The target is a DUF3572 domain-containing protein from Hyphomicrobiales, possibly one domain of it.

Target sequence: MIRQTQEQADPEMVAITALAFIAADPERLERFLLLTGTQPETIRLGARQPGFLSGVMQQVVGWEPWLLEFAAYAEMAPADVVRAADRLAAET

Starting nanobody (numbered sequentially, like the target): EVQLVESGGGVVQPGGSLRLSCVASRITIEKNSMAWYRQTPGNQRDWLATIFSSGDKLYADSVKGRFTVSRDNAKNTVYLQMNSLRPEDTALYYCRDRMNGYWGQGTLVTVSS

Predicted structure:
Amino acid sequence: MIRQTQEQADPEMVAITALAFIAADPERLERFLLLTGTQPETIRLGARQPGFLSGVMQQVVGWEPWLLEFAAYAEMAPADVVRAADRLAAET
Amino acid sequence: EVQLVESGGGVVQPGGSLRLSCVASRITIEKNSMAWYRQTPGNQRDWLATIFSSGDKLYADSVKGRFTVSRDNAKNTVYLQMNSLRPEDTALYYCRDRMNGYWGQGTLVTVSS
């Protein structure tokens, strides 16, 4: 759950929330694992690795259905999700 | 290798318009999310607009109503129409393949009286 923001959410928290959004839905999880080649056992460790989290955000913002669904899930504007992904990539 | 080549930059007076082009090779822009960014010296690149594979578009508040992203799938080209230009729009403008992370080399836009 992401707190309401004033246009700038904590990018790492957004990415952790995006990972939860993917992992909570078997179809999203299957798609993520398939597209990234990620092994299921690395997901738990990946939440502690900023480079992995940046990759999660890139999957979300690169595919419109996930961007819109995640934005709704996180109660964020889609533009703010894109900015969070860009900020996270710059920090890692 | 994928190449994104921006063009159409130049010098224009405030209130003027420019149309930027981004020609892509070795990717199909129709199947990708394509975006425009700009950068001023000493700053990070700022996201401006995205056009998704569906044709849907998303804009940053700073350019909404003035800039329009579009594409021509037959030419594998993405466009940024910039209207009502202001001096603060002066920047190096980049095209980006959002799905794969590729960047173009940039095209310079200078808005100056």

All structures and effects here are computational: predictions, not assays, decided each outcome.

## Trial 1: CDR2 and CDR3

The nanobody received Asp56His in CDR2, and Arg98Gln and Met99Thr in CDR3. Asp56 had rested against the target's like-charged Glu64, Arg98 had formed a salt bridge with its Asp86, and Met99 had grazed its Gly62.

Predicted binding after these mutations was greatly improved, making this the best design so far. His56 hydrogen-bonded to target Glu64 and Thr99 to the Gly62 backbone, while Gln98 only brushed the surface. Relieving the repulsion and adding hydrogen bonds probably outweighed the lost salt bridge.

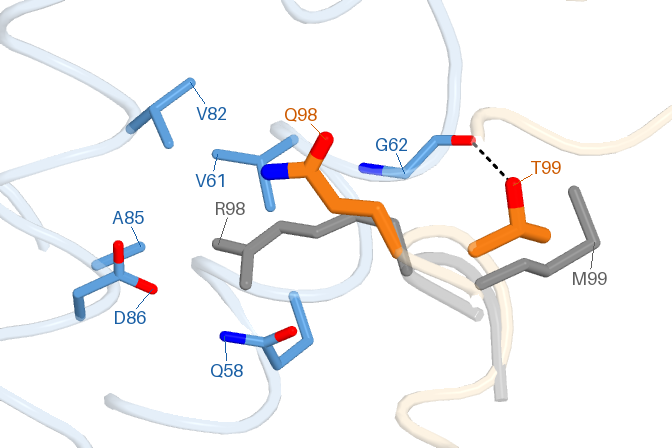
Arg98Gln and Met99Thr near target Val61, Gly62 and Asp86, with old side chains gray, new ones orange and target residues blue. Throughout, dashed lines are the polar contacts of just the one model drawn; the text goes by what most predictions agree on, which may be fewer bonds.

## Trial 2: Positions 33, 52 and 54

Ser33Ala, Phe52Asn and Ser54Asp came next. Ser33 had lightly touched target Gly62, Phe52 had lain against Glu64 and Leu67, and Ser54 had hydrogen-bonded to Glu64.

As a result, much predicted affinity was lost, and the variant was dropped. It could not be placed reliably on the target. Removing the aromatic ring and bringing a negative charge back beside Glu64 were both plausible causes.

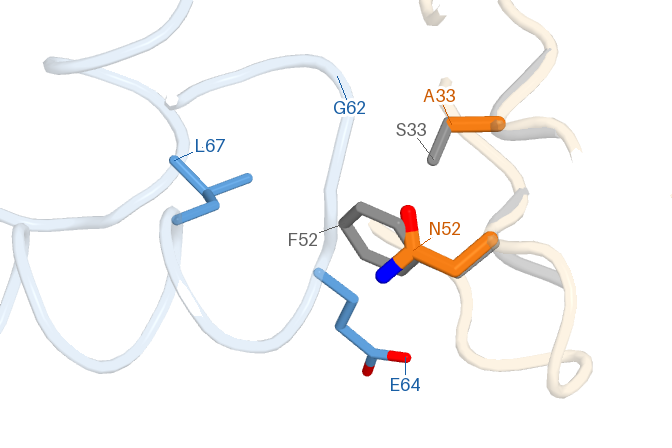
Phe52Asn and Ser33Ala overlaid on the earlier pose, near target Gly62, Glu64 and Leu67.

## Trial 3: Positions 58, 96 and 98

This trial combined Leu58Met, Arg96Gln and Gln98Thr. The binder's Leu58 had sat against target Pro78, Arg96 had paired with Asp86, and Gln98 had made only glancing contacts.

Far weaker binding was computed, with no dependable arrangement of the complex, and the mutations were discarded. Neutral glutamine could not keep the salt bridge, and flexible methionine may have fitted the proline less well.

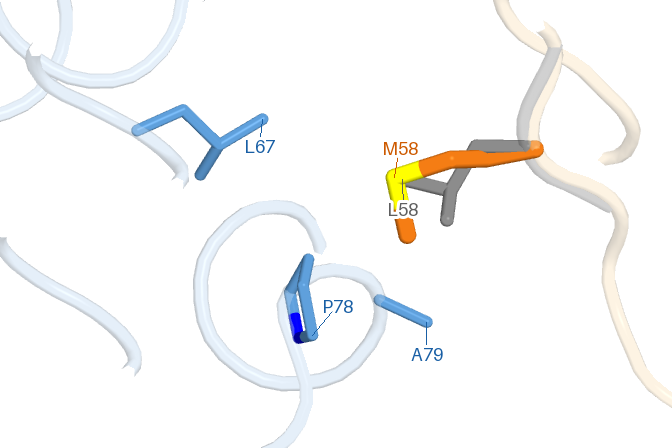
Leu58Met overlaid on the earlier pose, near target Leu67, Pro78 and Ala79.

## Trial 4: Positions 54 and 56

Ser54Arg and His56Ser replaced CDR2 residues that had both hydrogen-bonded to target Glu64.

Predicted binding after the pair was sharply reduced, so neither was kept. The binder's position became uncertain. Although arginine complements glutamate in charge, it may have been too long here, and serine too short to stand in for histidine.

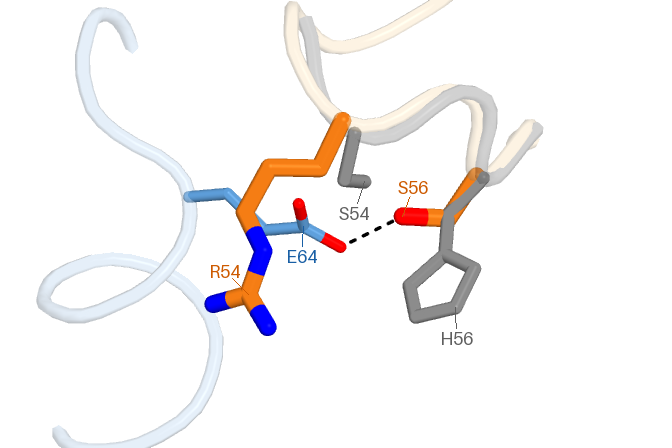
His56Ser and Ser54Arg beside target Glu64.

## Trial 5: Positions 96 and 99

Arg96Lys and Thr99Leu altered CDR3, where Arg96 had formed a salt bridge with target Asp86 and Thr99 a hydrogen bond with the Gly62 backbone.

These mutations cost much of the predicted affinity and were set aside. No trustworthy complex emerged. Lysine preserved the charge but not arginine's geometry, and leucine lacked threonine's hydroxyl; either could have mattered.

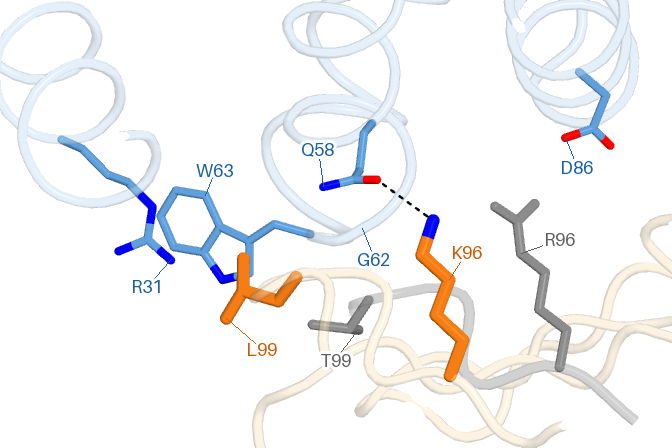
Thr99Leu and Arg96Lys near target Gly62, Trp63 and Asp86.

## Trial 6: Positions 52 and 56

Phe52Asp was paired with His56Tyr. Phe52 had covered target Glu64 and Leu67, and His56 had hydrogen-bonded to Glu64.

The computation gave far weaker binding and no settled orientation, leaving the best design so far unchanged. Aspartate probably suited neither the greasy leucine nor the acidic glutamate, and tyrosine's separate effect was unknown.

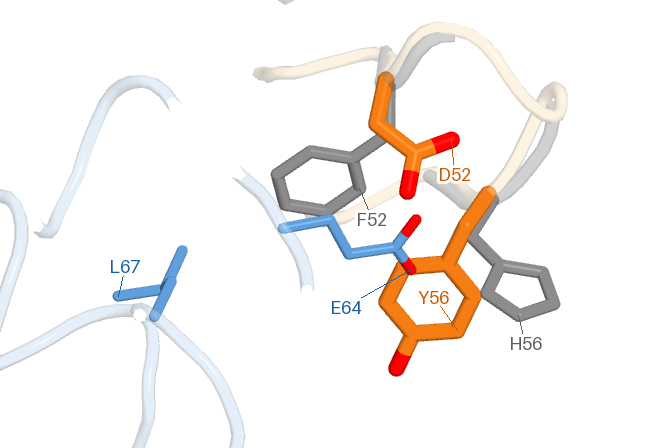
Phe52Asp and His56Tyr overlaid on the earlier pose, near target Glu64 and Leu67.

## Trial 7: Positions 52, 54 and 99

Phe52Val, Ser54Ile and Thr99Tyr replaced the ring lying on target Leu67 and the hydroxyls bonded to Glu64 and the Gly62 backbone.

Modelled binding fell steeply, and the variant was rejected. Its placement was unreliable. Isoleucine offered no side-chain hydrogen bond, valine covered less surface, and tyrosine may have been too bulky for threonine's place.

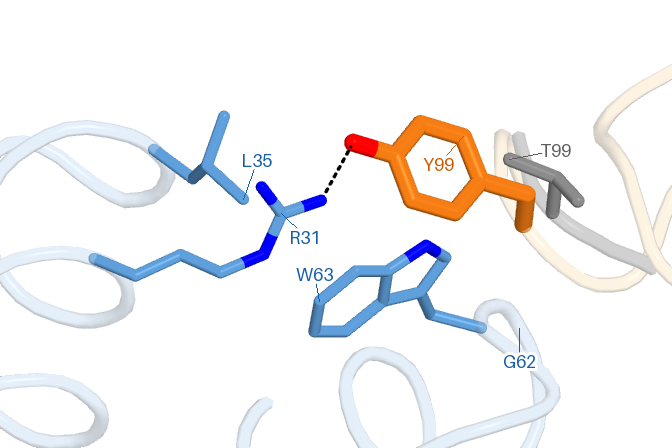
Thr99Tyr near target Arg31, Leu35, Gly62 and Trp63.

## Trial 8: Positions 52, 56 and 58

Phe52Val, His56Arg and Leu58Ile were made together in CDR2. The old residues had contacted target Glu64 and Leu67, Glu64, and Pro78, respectively.

A large loss of affinity was predicted, and none was retained. No convincing binding mode was found. Valine and isoleucine kept their positions hydrophobic, so shape may have mattered as well, though arginine could also have been responsible.

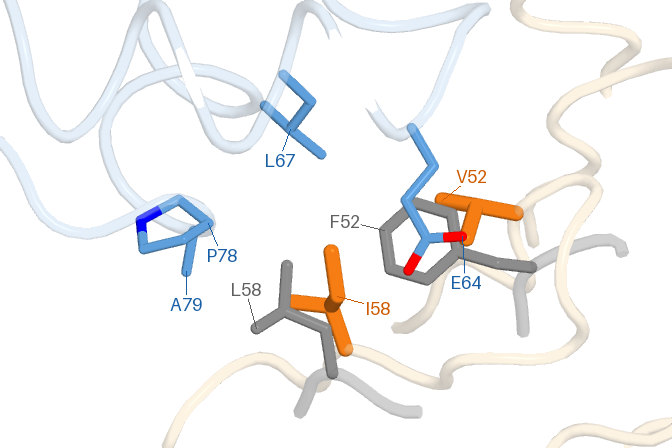
Leu58Ile and Phe52Val near target Glu64, Leu67, Pro78 and Ala79.

## Trial 9: Positions 28 and 29

Thr28Ile and Ile29Val changed CDR1 residues that had made no consistent contact with the target.

Tighter binding was computed, and this became the best design so far. The new residues also stayed clear of the target, so contacts did not explain the gain. An effect on loop shape was possible.

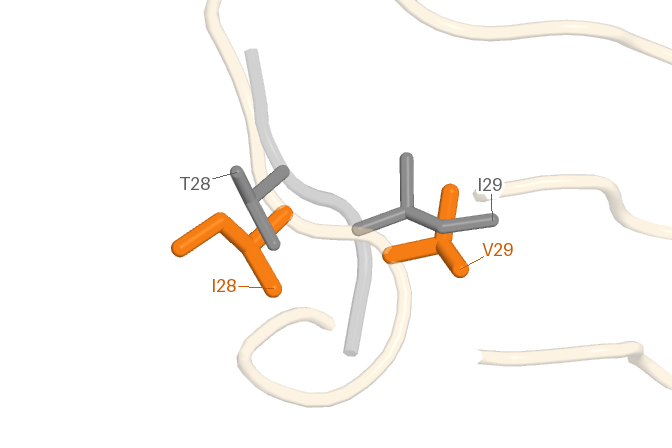
Thr28Ile and Ile29Val, with no target residue close enough to be drawn.

## Trial 10: Positions 33 and 54

Ser33Tyr and Ser54His put rings in place of serines. In the best design so far, Ser33 had hydrogen-bonded to the target's Gly62 backbone and Ser54 to its Glu64.

Predicted binding afterward was greatly reduced, and both serines stayed. The complex was poorly defined, perhaps because these close contacts left little room for larger side chains.

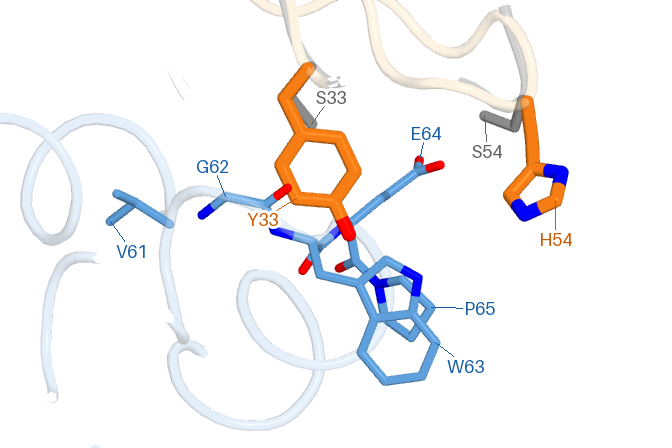
Ser33Tyr and Ser54His overlaid on the earlier pose, near target Gly62, Trp63 and Glu64.

## Trial 11: Positions 52, 54 and 56

Phe52Ile, Ser54Ala and His56Arg all affected residues around target Glu64. Phe52 had leaned on it and on Leu67, while Ser54 and His56 had hydrogen-bonded to it.

As a result, predicted affinity dropped heavily, and the set was abandoned. The binder had no reliable placement. Arginine's charge apparently could not make up for losing the rings and the hydroxyl.

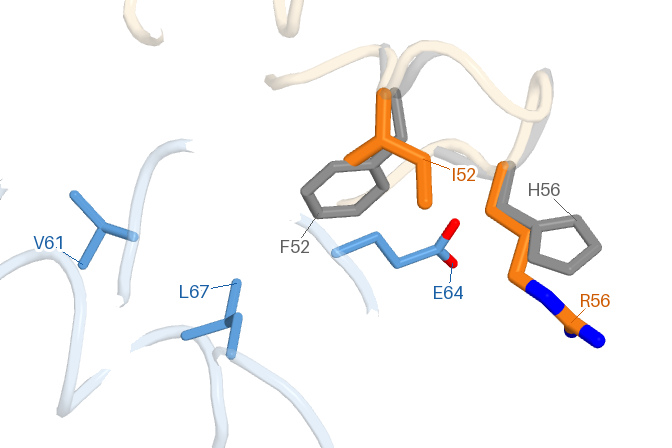
Phe52Ile and His56Arg overlaid on the earlier pose, near target Val61, Glu64 and Leu67.

## Trial 12: Positions 56 and 98

His56Asn was combined with Gln98Arg, which restored the starting residue. His56 had rested on and hydrogen-bonded to target Glu64, and Gln98 had skimmed Val61, Gly62 and Val82.

Computed binding was essentially unaltered, and the best design so far stood. Asn56 kept the hydrogen bond, and Arg98 lay against target Val61 and regained the Asp86 salt bridge, but Thr99 lost its packing against Gly62. Gains and losses may have cancelled. The result also suggested that removing Arg98 had not driven the gain in trial 1.

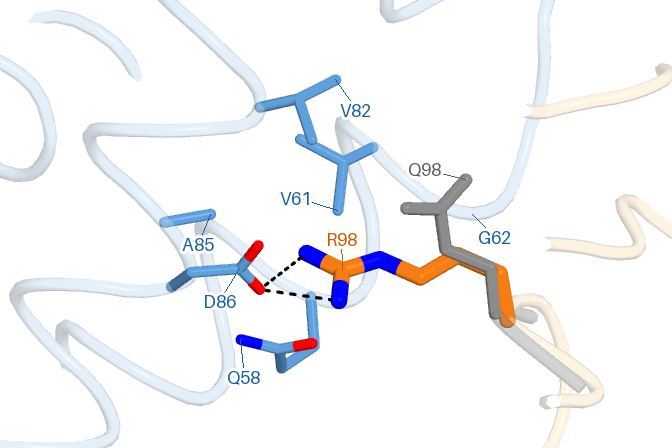
Gln98Arg near target Val61, Val82 and Asp86.

## Trial 13: Positions 52, 58 and 100

This variant carried Phe52Leu, Leu58Arg and Asn100Arg. Phe52 had contacted target Glu64 and Leu67, Leu58 had nestled against Pro78 and Ala79, and Asn100 had just reached the target's Gln58.

Binding was predicted to be much poorer, and the variant went no further. Its orientation was unresolved. A charged arginine probably suited the nonpolar proline and alanine badly, and leucine lacked phenylalanine's flat face.

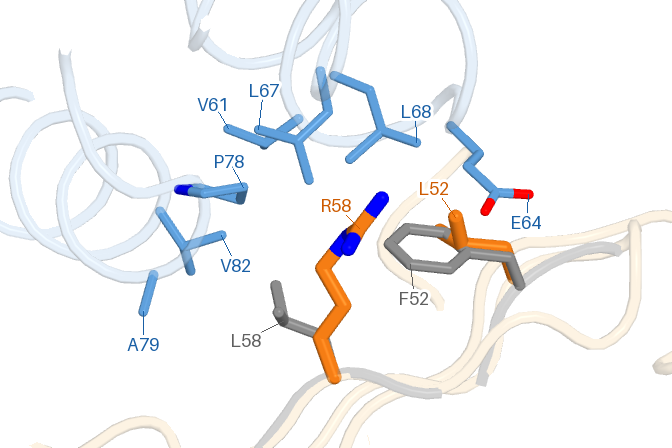
Leu58Arg and Phe52Leu overlaid on the earlier pose, near target Leu67, Pro78 and Ala79.

## Trial 14: Positions 58, 100 and 101

Leu58Asn, Asn100Arg and Gly101Leu followed. Leu58 had covered target Pro78 and Ala79, whereas Asn100 and Gly101 had only grazed the target's Gln58.

Much modelled affinity was lost, and these mutations were not adopted. No credible complex was obtained. Asparagine may have weakened the hydrophobic contact, and replacing glycine may have strained CDR3.

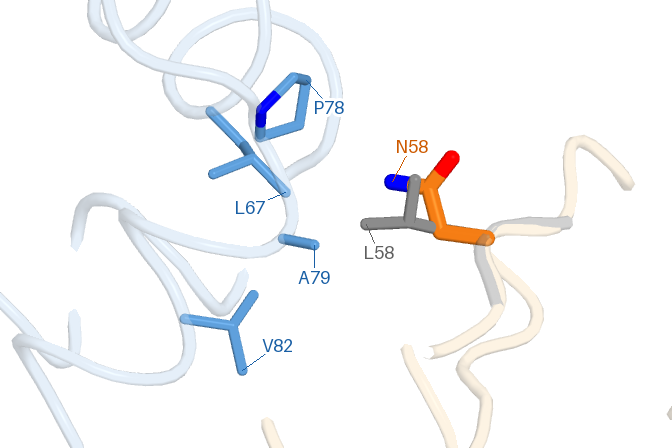
Leu58Asn overlaid on the earlier pose, near target Pro78, Ala79 and Val82.

## Trial 15: Positions 31, 33 and 52

Lys31Leu, Ser33Ala and Phe52Tyr were introduced together. Lys31 had made no lasting target contact, Ser33 had hydrogen-bonded to the Gly62 backbone, and Phe52 had lain on Glu64 and Leu67.

Tighter binding was computed, giving a new best design so far. Tyr52 kept the ring's contacts and added a hydrogen bond to the target's Val61 backbone, Ala33 sat against Gly62, and Leu31 remained away from the interface.

Contacts shifted elsewhere too. The binder's Tyr37 and Arg96 let go of target Asp86, which instead hydrogen-bonded to the Trp47 backbone and lay near the binder's like-charged Asp46. The binder's Gln44 met target Ala90. Tyrosine's added bond was a plausible contributor, but no mutation was tested alone.

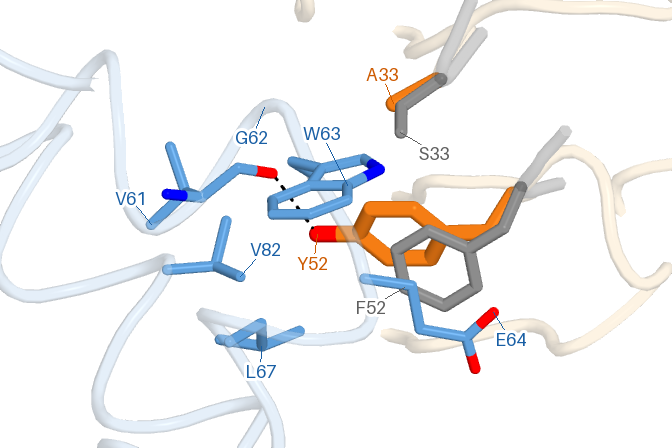
Phe52Tyr and Ser33Ala near target Val61, Gly62, Glu64 and Leu67.

## Trial 16: Positions 50, 52 and 54

Thr50Val, Tyr52Gln and Ser54Asn modified CDR2. Thr50 had brushed target Val82, Tyr52 had engaged Val61, Glu64 and Leu67, and Ser54 had hydrogen-bonded to Glu64.

Predicted binding after these mutations was far lower, and they were discarded. The binder's placement was doubtful. Amides can form hydrogen bonds, but probably could not reproduce tyrosine's broad surface or serine's short reach.

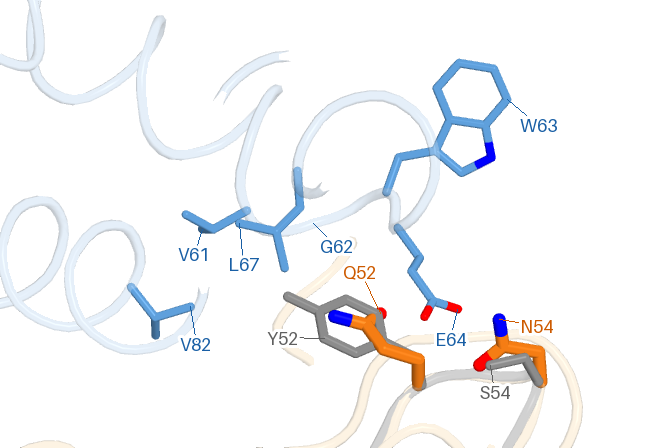
Tyr52Gln and Ser54Asn overlaid on the earlier pose, near target Val61, Glu64 and Leu67.

## Trial 17: Positions 52, 56 and 98

Tyr52Phe joined His56Asn and Gln98Arg. Tyr52 and Gln98 had both hydrogen-bonded to the target's Val61 backbone, and His56 to Glu64.

As a result, predicted affinity declined, and the best design so far was retained. Phe52 and Asn56 preserved the contacts with target Glu64 and Leu67, and Arg98 touched Val61 and bonded to Gln58 and Asp86. Tyr37 and Arg96 returned to Asp86 as the framework contacts gained in trial 15 disappeared.

Both hydrogen bonds to Val61 were gone. Because His56Asn with Gln98Arg had been neutral in trial 12, tyrosine's hydroxyl probably mattered, although the background differed.

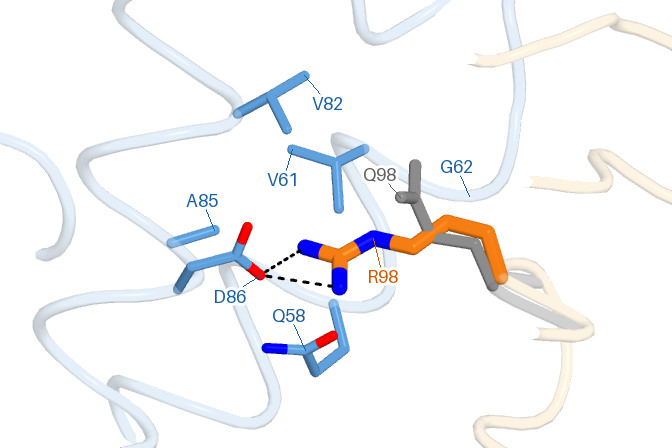
Gln98Arg near target Gln58, Val61 and Asp86.

## Trial 18: Positions 52 and 99

Tyr52Arg and Thr99Tyr replaced residues that had hydrogen-bonded to the target backbone at Val61 and Gly62, respectively. Tyr52 had also covered Glu64 and Leu67.

Much weaker binding was computed, with no well-defined complex, and the pair was rejected. Arginine may have been a poor substitute for the ring over Leu67, and Tyr99 may have crowded the target.

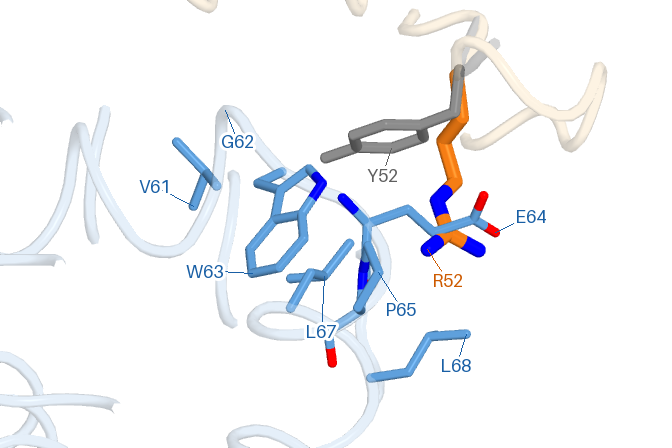
Tyr52Arg overlaid on the earlier pose, near target Val61, Glu64 and Leu67.

## Trial 19: Positions 52, 58 and 98

Tyr52Val, Leu58Gln and Gln98Leu were combined. Tyr52 had lain over target Glu64 and Leu67 and, like Gln98, had bonded to the Val61 backbone. Leu58 had contacted Pro78.

Predicted binding was greatly reduced, and the variant was dropped. It could not be positioned with confidence. Neither valine nor leucine could supply a side-chain hydrogen bond to Val61, and glutamine probably matched the proline poorly.

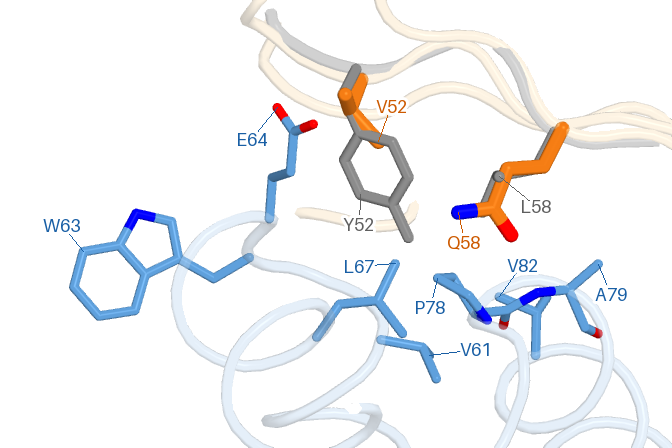
Tyr52Val and Leu58Gln overlaid on the earlier pose, near target Val61, Leu67 and Pro78.

## The design and its target

The overall best design came from trial 15, with a confidently modelled interface and far better predicted binding than the start. It carried Thr28Ile, Ile29Val, Lys31Leu, Ser33Ala, Phe52Tyr, Asp56His, Arg98Gln and Met99Thr.

Final sequence: EVQLVESGGGVVQPGGSLRLSCVASRIIVELNAMAWYRQTPGNQRDWLATIYSSGHKLYADSVKGRFTVSRDNAKNTVYLQMNSLRPEDTALYYCRDQTNGYWGQGTLVTVSS

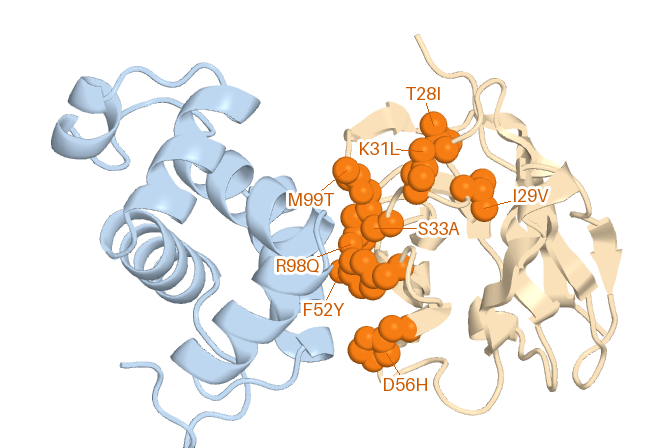
The whole final complex, with the target pale blue, the binder pale orange and side chains that differ from the start as orange spheres.

Because mutations were always tested in groups, preferences at single positions remain inferences. The predictions favor an aromatic ring at binder position 52, preferably tyrosine, covering target Glu64 and Leu67 and reaching the Val61 backbone. They favor neutral hydrogen-bond donors around Glu64: serine at 54, and histidine or perhaps asparagine at 56.

Along the target's Val61 and Gly62, they favor a small residue at binder position 33, glutamine at 98 and threonine at 99. Leu58 suits the nonpolar target Pro78, while framework Trp47 covers Ala79, Val82, Arg83 and Asp86. Salt bridges to Asp86 appear optional, although both variants that replaced Arg96 fared badly.

The predictions argue against acidic residues near target Glu64, nonaromatic residues at binder position 52, bulky ones at 33, 54 or 99, and polar ones at 58.